# Mutating a minibinder against a DUF1508 domain-containing protein

The target is the DUF1508 domain-containing protein from Microlunatus sp. Gsoil 973.

Target sequence: MNAEEQSYDLQRLVRWQDSGATWRVLSDRKGTVSIALCRCDDESEEVDRLISDAPDLLDFVRTRQTGDLDQSE

Starting binder sequence: SPRLRRELRRAYEELKRASSEESIRRGALAVVRILEQMEGLDKEDFERGMGRSIKKLREGKKVSERFIKRLLYVAKKMLERN

Co-folded model of the target and the binder:
């Protein structure tokens, strides 16, 4: 991942994730995604929201859908 | 700081190996203490996202395996950056 090529929005999400917190996609419509930025211990407790149409962010979240460890084994 | 990086790596490895509740708690506290001193970690995001779990840890309350995994993740990302 190349930090100088990342959009501002992806940098924000990665910074949030790298600090240990989690996130979850709320909606993905017409090239715009809404993401809840959540506490590490409660995915239902949104503390901020990120709304973006940045192509690199869209690619990043469409393969993951959450910032948590995958619960489906 | 080279010293903080060495301390973080040591604390990270100790926490990874910890198997008892007490050793996990002690290791987690050590990692948190070091991370709070390190540059490159967004302290506001760290507090907003992990602060409630860190408070539980400091109060001697049980913390989740999820919190421990996230804490190890943060430490690993910090070690990879430098």
């Amino acid at each position: 991942m190349n930090a100088e090529e990342q959009s501002y929005d992806l940098q924000r999400l990665v910074r949030w994730q790298d600090s240990g917190a989690t996130w979850r996609v709320l909606s993905d419509r017409k090239g715009t995604v809404s993401i809840a930025l959540c506490r590490c211990d409660d995915e239902s407790e949104e503390v901020d929201r990120l709304i973006s149409d940045a192509p690199d962010l869209l690619d990043f979240v469409r393969t993951r859908q959450t910032g948590d460890l995958d619960q489906s084994e | 700081s080279p010293r903080l990086r060495r301390e973080l790596r040591r604390a990270y490895e100790e926490l990874k190996r910890a198997s008892s509740e007490e050793s996990i708690r002690r290791g987690a506290l050590a990692v948190v203490r070091i991370l709070e001193q390190m540059e490159g970690l967004d302290k506001e995001d760290f507090e907003r996202g992990m602060g409630r779990s860190i408070k539980k840890l400091r109060e001697g309350k049980k913390v989740s395996e999820r919190f421990i995994k996230r804490l190890l993740y943060v430490a690993k990302k910090m070690l990879e950056r430098n």

All structures and binding outcomes here are computational predictions, and none has been measured.

1. The mutation p.Arg48Gly is predicted to make the binder bind worse than the starting design, our first baseline. Arg48, in the binder's third helix, rests against target Trp16, hydrogen-bonds to the backbone of target Val47 and forms a salt bridge with target Asp48. Glycine keeps only the main-chain hydrogen bond to target Arg39, and nearby binder contacts with target Arg15 also go. The lost packing and glycine's poor helix propensity probably both contribute. Arg48 stays.

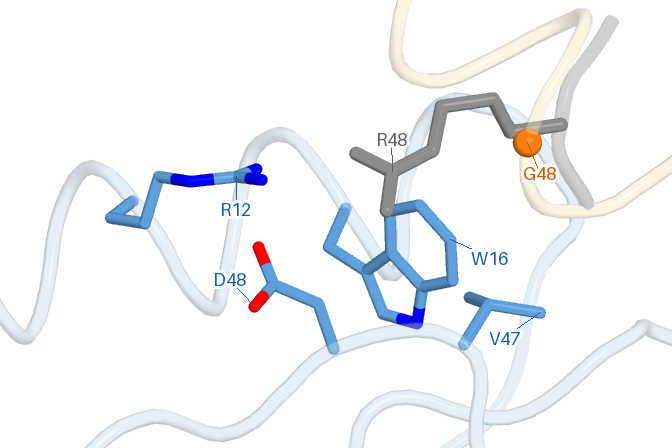
The p.Arg48Gly site with target Arg12, Trp16, Val47 and Asp48, showing the old side chain in gray, the new in orange and target residues in blue. In every panel, a dashed line is a polar contact in that particular model; the description keeps to bonds found in a majority of the models.

2. Predicted binding strength for the p.Val74Ala variant is higher than for the baseline. Position 74 lies in the binder's fourth helix, and either side chain touches target Ser19. With alanine, binder Arg70 gains packing against target Gly20, while binder Tyr73 loses its hydrogen bond to target Asp18. My reading is that the smaller residue lets the helix settle more comfortably against the target. Ala74 is carried forward.

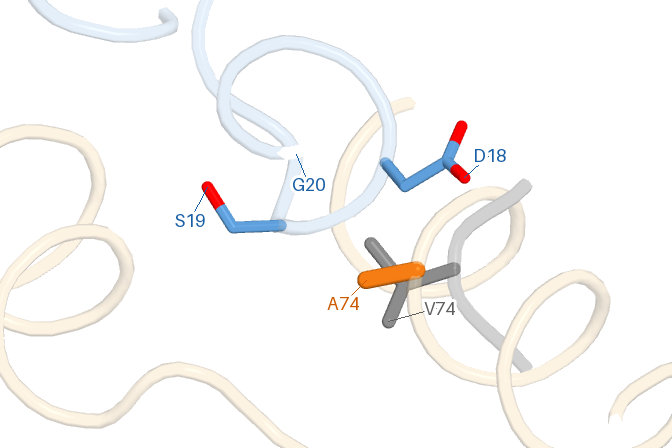
The p.Val74Ala mutation beside target Asp18, Ser19 and Gly20.

3. With p.Arg70His, the binder is predicted to outperform the baseline. Arg70, in the binder's fourth helix, lies against target Gly20 and Cys40 and hydrogen-bonds to the target backbone at Gly20 and Ala21. Histidine trades the Ala21 bond for one to the backbone of target Leu69 and adds packing against target Asp68 and Leu69. The compact polar ring seems well suited to bridging these separate stretches of chain. Nearby, binder Arg52 gains a salt bridge to target Asp41, and binder Ser53 moves its hydrogen bond from that aspartate to the backbone of target Cys40. His70 joins the baseline.

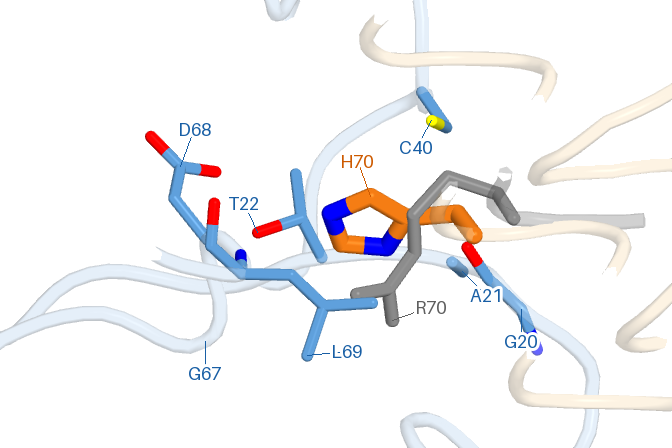
The p.Arg70His mutation among target Gly20, Ala21, Cys40, Asp68 and Leu69.

4. Relative to the baseline, p.Arg52Gln seems to leave predicted complex formation unaffected. Arg52, in the binder's third helix, forms salt bridges with target Asp41 and Glu45, but also sits against the positively charged target Arg39. Glutamine keeps that packing and gives up both the attraction and the repulsion, which may roughly cancel. The baseline keeps arginine.

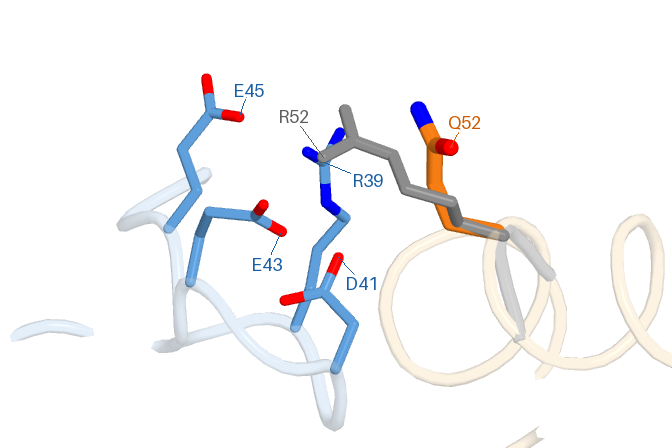
The p.Arg52Gln mutation with target Arg39, Asp41, Glu43 and Glu45.

5. Incorporating p.Ala74Ser is not expected to alter affinity appreciably. Alanine's contact with target Ser19 gives way to a hydrogen bond with the backbone of target Asp18. Serine is only a little larger, so this spot apparently accepts a small side chain whether or not it is polar. Ala74 remains.

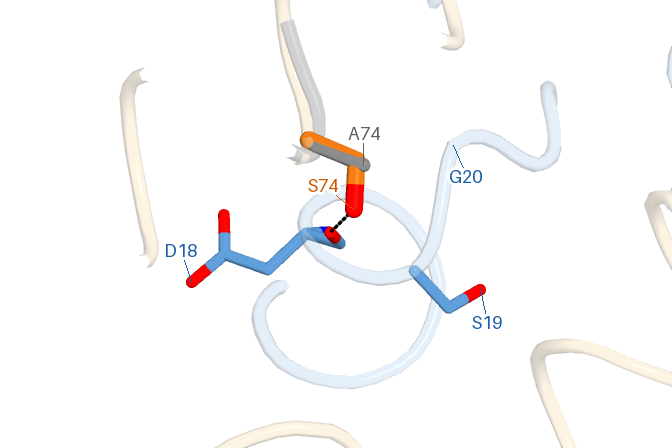
The p.Ala74Ser mutation beside target Asp18, Ser19 and Gly20.

6. Placed in the baseline, p.Asp45Glu + p.Arg48Pro + p.Arg52Tyr shifts predicted binding sharply for the worse. All three sit in the binder's third helix, where Asp45 pairs with target Arg12, Arg48 with target Asp48, and Arg52 with target Asp41 and Glu45. The variant cannot be placed reliably on the target, so there are no new contacts to read. Proline within a helix is a natural suspect, but this step cannot separate the mutations. None is kept.

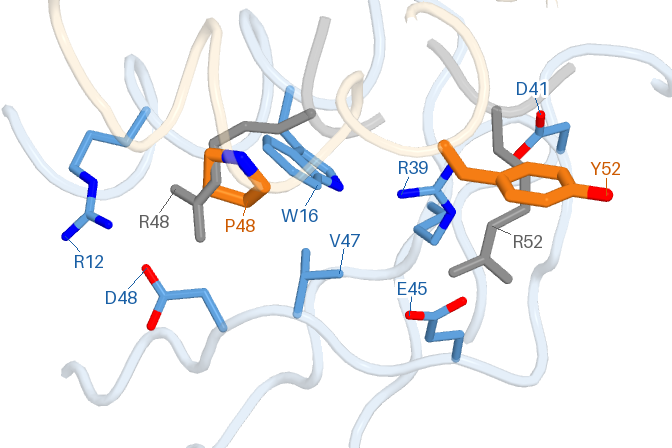
The p.Arg48Pro + p.Arg52Tyr mutations with target Arg12, Trp16, Arg39, Asp41, Glu45 and Asp48.

7. With p.Arg52Lys, the binder is predicted to bind much as the baseline does. Lysine stays against target Arg39 but, despite its positive charge, does not reproduce arginine's salt bridges to target Asp41 and Glu45. Together with the glutamine result, this suggests that those bridges bring little net benefit. Arg52 stays.

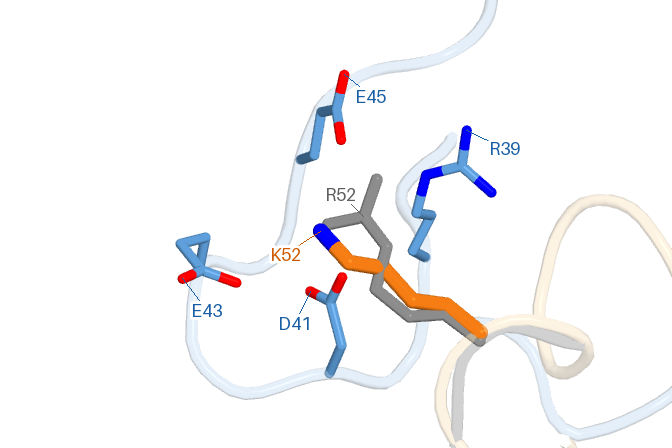
The p.Arg52Lys mutation with target Arg39, Asp41, Glu43 and Glu45.

8. Computed binding strength for p.Ser53Pro is lower than for the baseline. Ser53, in the binder's third helix, hydrogen-bonds to the backbone of target Cys40, whereas proline simply leans on target Asp41. Binder His70 also loses its packing against target Asp68 and its bond to target Leu69, although binder Arg66 gains contacts with target Cys40 and Glu43. Proline has neither a hydroxyl nor an amide hydrogen, so it may both remove a useful bond and distort the helix. Serine is retained.

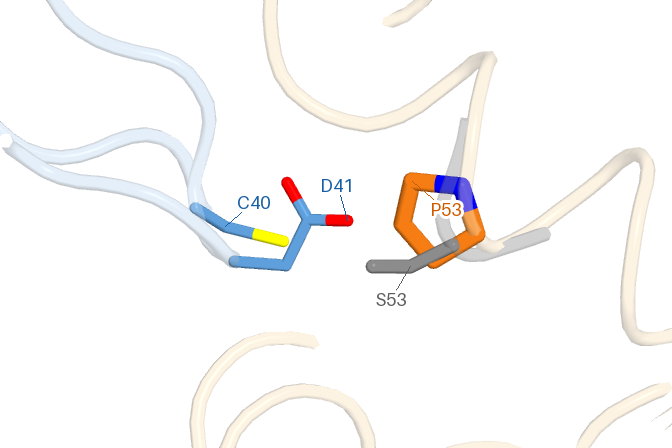
The p.Ser53Pro mutation next to target Cys40 and Asp41.

9. Carrying p.Lys77Asp, the binder is predicted to underperform the baseline. Lys77, in the binder's fourth helix, lies against target Asp18. Aspartate still touches that residue but now brings negative charge up to negative charge, and binder Ala74 loses contact with target Ser19. Repulsion is the simplest explanation, and the mutation is dropped.

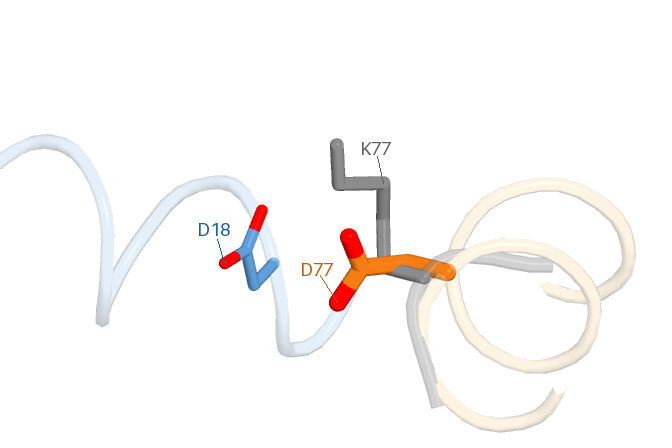
The p.Lys77Asp mutation opposite target Asp18.

10. Compared with the baseline, p.Tyr73Phe appears to leave modelled complex formation unchanged. Tyr73, in the binder's fourth helix, lays its ring against target Gln17 and Leu69 and hydrogen-bonds to that glutamine. Phenylalanine preserves the packing without the bond, so the hydroxyl looks dispensable. The baseline keeps Tyr73.

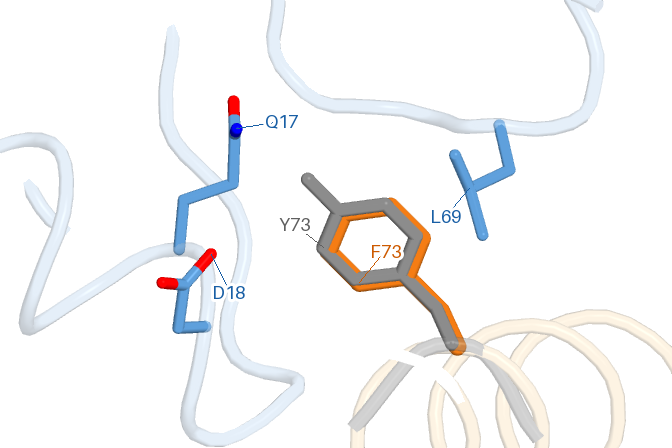
The p.Tyr73Phe mutation with target Gln17, Asp18 and Leu69.

11. Introducing p.Ala74Leu is expected to reduce affinity greatly. Leucine reaches target Gly20 as well as Ser19, but its neighbours pay for it: binder His70 loses its packing against Gly20, binder Phe46 comes off Ser19, and binder Arg52 loses its bridge to target Asp41. Binder Tyr73 regains the bond to target Asp18 that it had with valine here. Since alanine and serine both fare better than the larger residues, bulk probably wedges the surfaces apart. Ala74 stays.

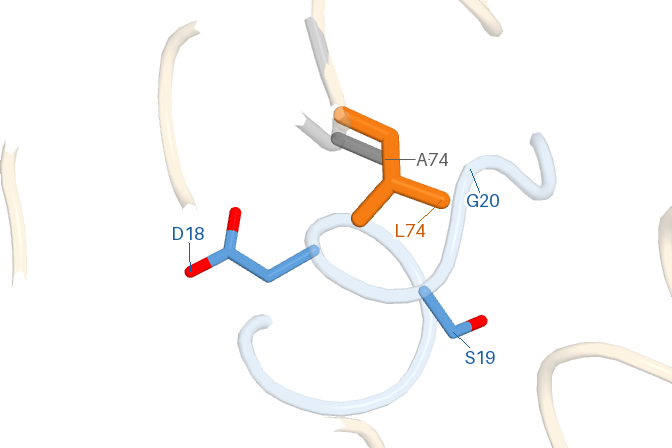
The p.Ala74Leu mutation beside target Asp18, Ser19 and Gly20.

12. Added to the baseline, p.Arg48Val + p.Arg66Lys + p.Lys77Arg shifts predicted binding favorably. Binder Val48 sits against target Trp16 and Val47 and keeps the main-chain bond to target Arg39. It gives up the salt bridge to target Asp48 but also removes a positive charge near target Arg12. In the binder's fourth helix, Lys66 preserves arginine's polar links to target Asp41, Ser44 and Asp68, while its packing moves from Asp68 to target Cys40. Binder Arg77 adds a salt bridge to target Asp18, and binder Ala74 loses touch with target Ser19. Any of the mutations could contribute, and none is tested alone. All three enter the baseline.

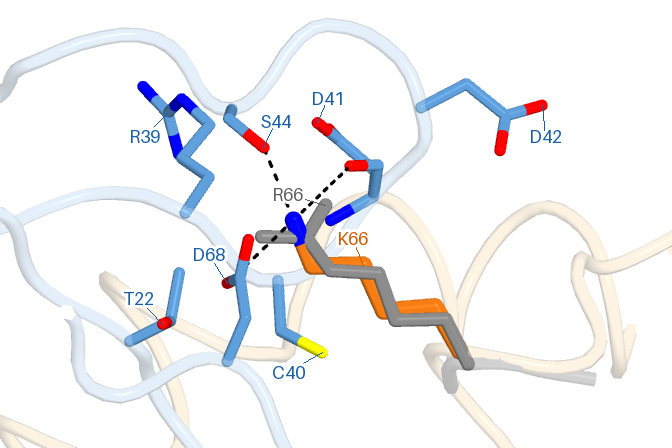
The p.Arg66Lys mutation among target Cys40, Asp41, Ser44 and Asp68.

13. The mutation p.Lys69Pro makes no clear difference to predicted binding. Lys69, in the binder's fourth helix, only grazes target Leu69, Asp70 and Gln71. Proline settles against target Leu69, and binder Ser64 picks up contacts with target Asp41 and Asp42, while binder Lys66 comes away from target Cys40. These gains may offset the loss and any strain in the helix. Lys69 is retained.

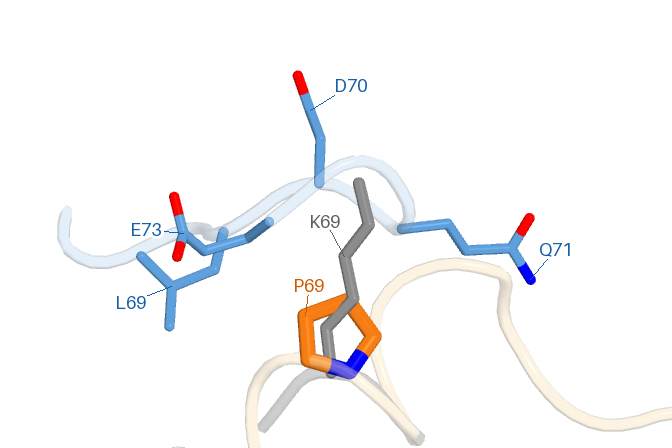
The p.Lys69Pro mutation near target Leu69, Asp70 and Gln71.

14. Modelled binding strength for p.His70Ile is far lower than for the baseline. Isoleucine still touches target Gly20, Thr22 and Cys40, but it cannot make histidine's hydrogen bonds to the target backbone, and it no longer contacts target Asp68 or Leu69. Binder Lys66 also loses its hold on target Cys40, Asp41 and Asp68, although binder Phe67 now meets that cysteine. Hydrophobic packing alone seems a poor substitute for a ring that satisfies backbone polar groups. His70 stays.

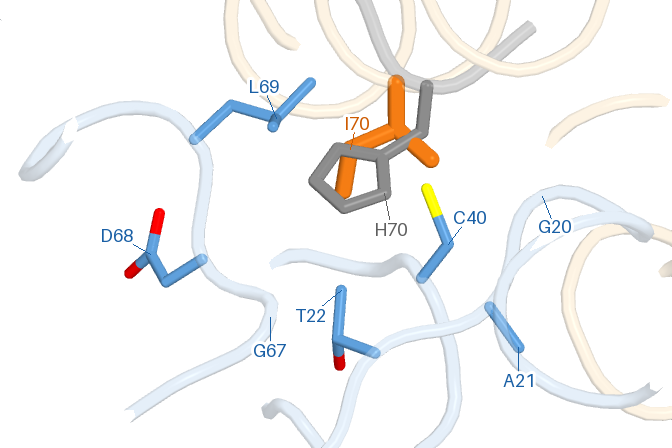
The p.His70Ile mutation among target Gly20, Thr22, Cys40, Asp68 and Leu69.

15. With p.Lys69Arg, the binder is predicted to perform like the baseline. Where lysine only brushes the target loop, arginine lies along its Leu69, Asp70 and Gln71 and hydrogen-bonds to the leucine's backbone. The added contacts do not explain the level result, though ordering a long side chain against a loop may cost what it gains. The mutation is not kept.

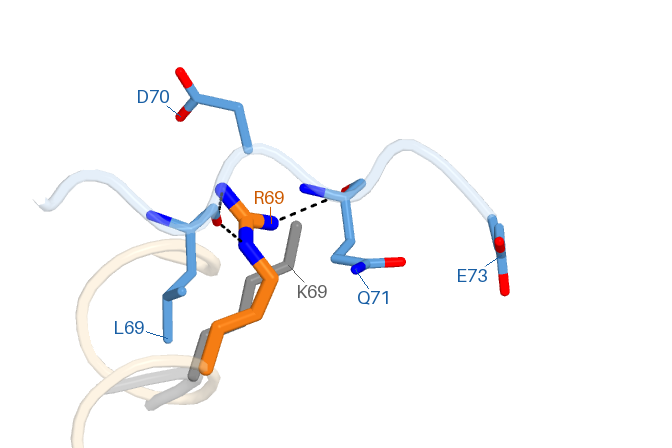
The p.Lys69Arg mutation near target Leu69, Asp70 and Gln71.

16. Against the baseline, p.Lys69His seems to leave computed complex formation where it was. Histidine replaces lysine's glancing contacts with packing against target Leu69. Lysine, proline, arginine and histidine all fare alike, which suggests that this binder position contributes little. Lysine remains.

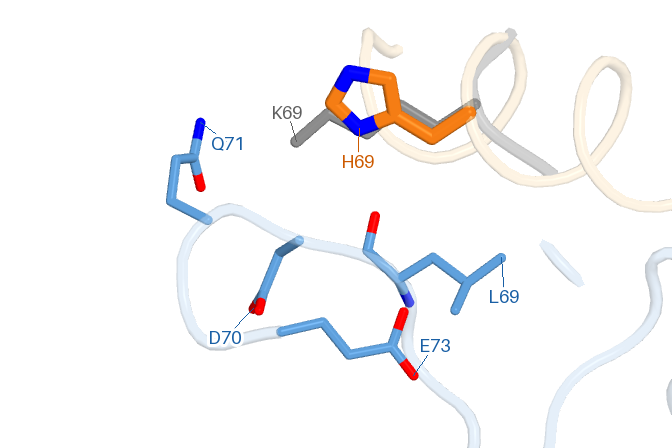
The p.Lys69His mutation near target Leu69, Asp70 and Gln71.

The best design overall is the baseline from step 12, carrying p.Arg48Val + p.Arg66Lys + p.Arg70His + p.Val74Ala + p.Lys77Arg. It is predicted to bind far better than the starting design, and its interface is modelled with confidence.

Final binder sequence: SPRLRRELRRAYEELKRASSEESIRRGALAVVRILEQMEGLDKEDFEVGMGRSIKKLREGKKVSEKFIKHLLYAAKRMLERN

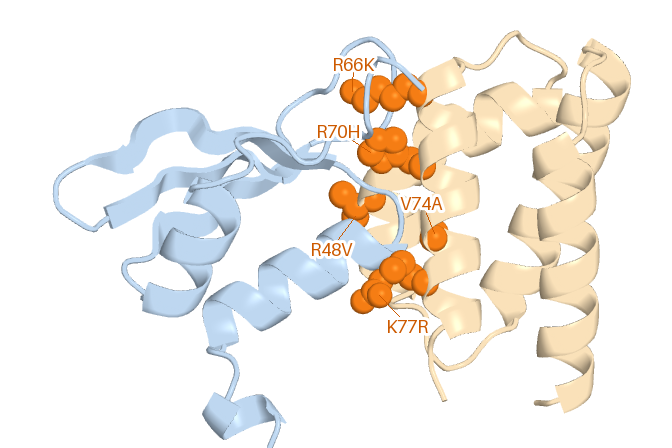
The whole final complex, with the target in pale blue, the binder in pale orange and side chains that differ from the start as orange spheres.

Against this target, the predictions favor an interface carried mainly by the binder's third and fourth helices. On the fourth, the clearest preferences are histidine at 70, bonding to the backbone of target Gly20 and Leu69, and a small residue at 74, alanine or serine, beside target Ser19. A positive side chain at binder position 77 suits target Asp18, and one at 66 pairs with target Asp68. Either tyrosine or phenylalanine serves at binder position 73.

On the third helix, the predictions favor serine over proline at 53 and a side chain at 48 that covers target Trp16. Valine does this in the best design, though its benefit is seen only together with binder Lys66 and Arg77. Binder Asp45, Phe46, Gly49 and Met50 also line the interface, but none is varied alone. Binder positions 52 and 69 tolerate each single substitution tried, so extra contacts there appear to buy little.

The binder choices that the predictions disfavor are bulk at 74, isoleucine at 70, a negative charge at 77, glycine at 48 and proline in the third helix, where the evidence is direct at 53 and only suggestive at 48.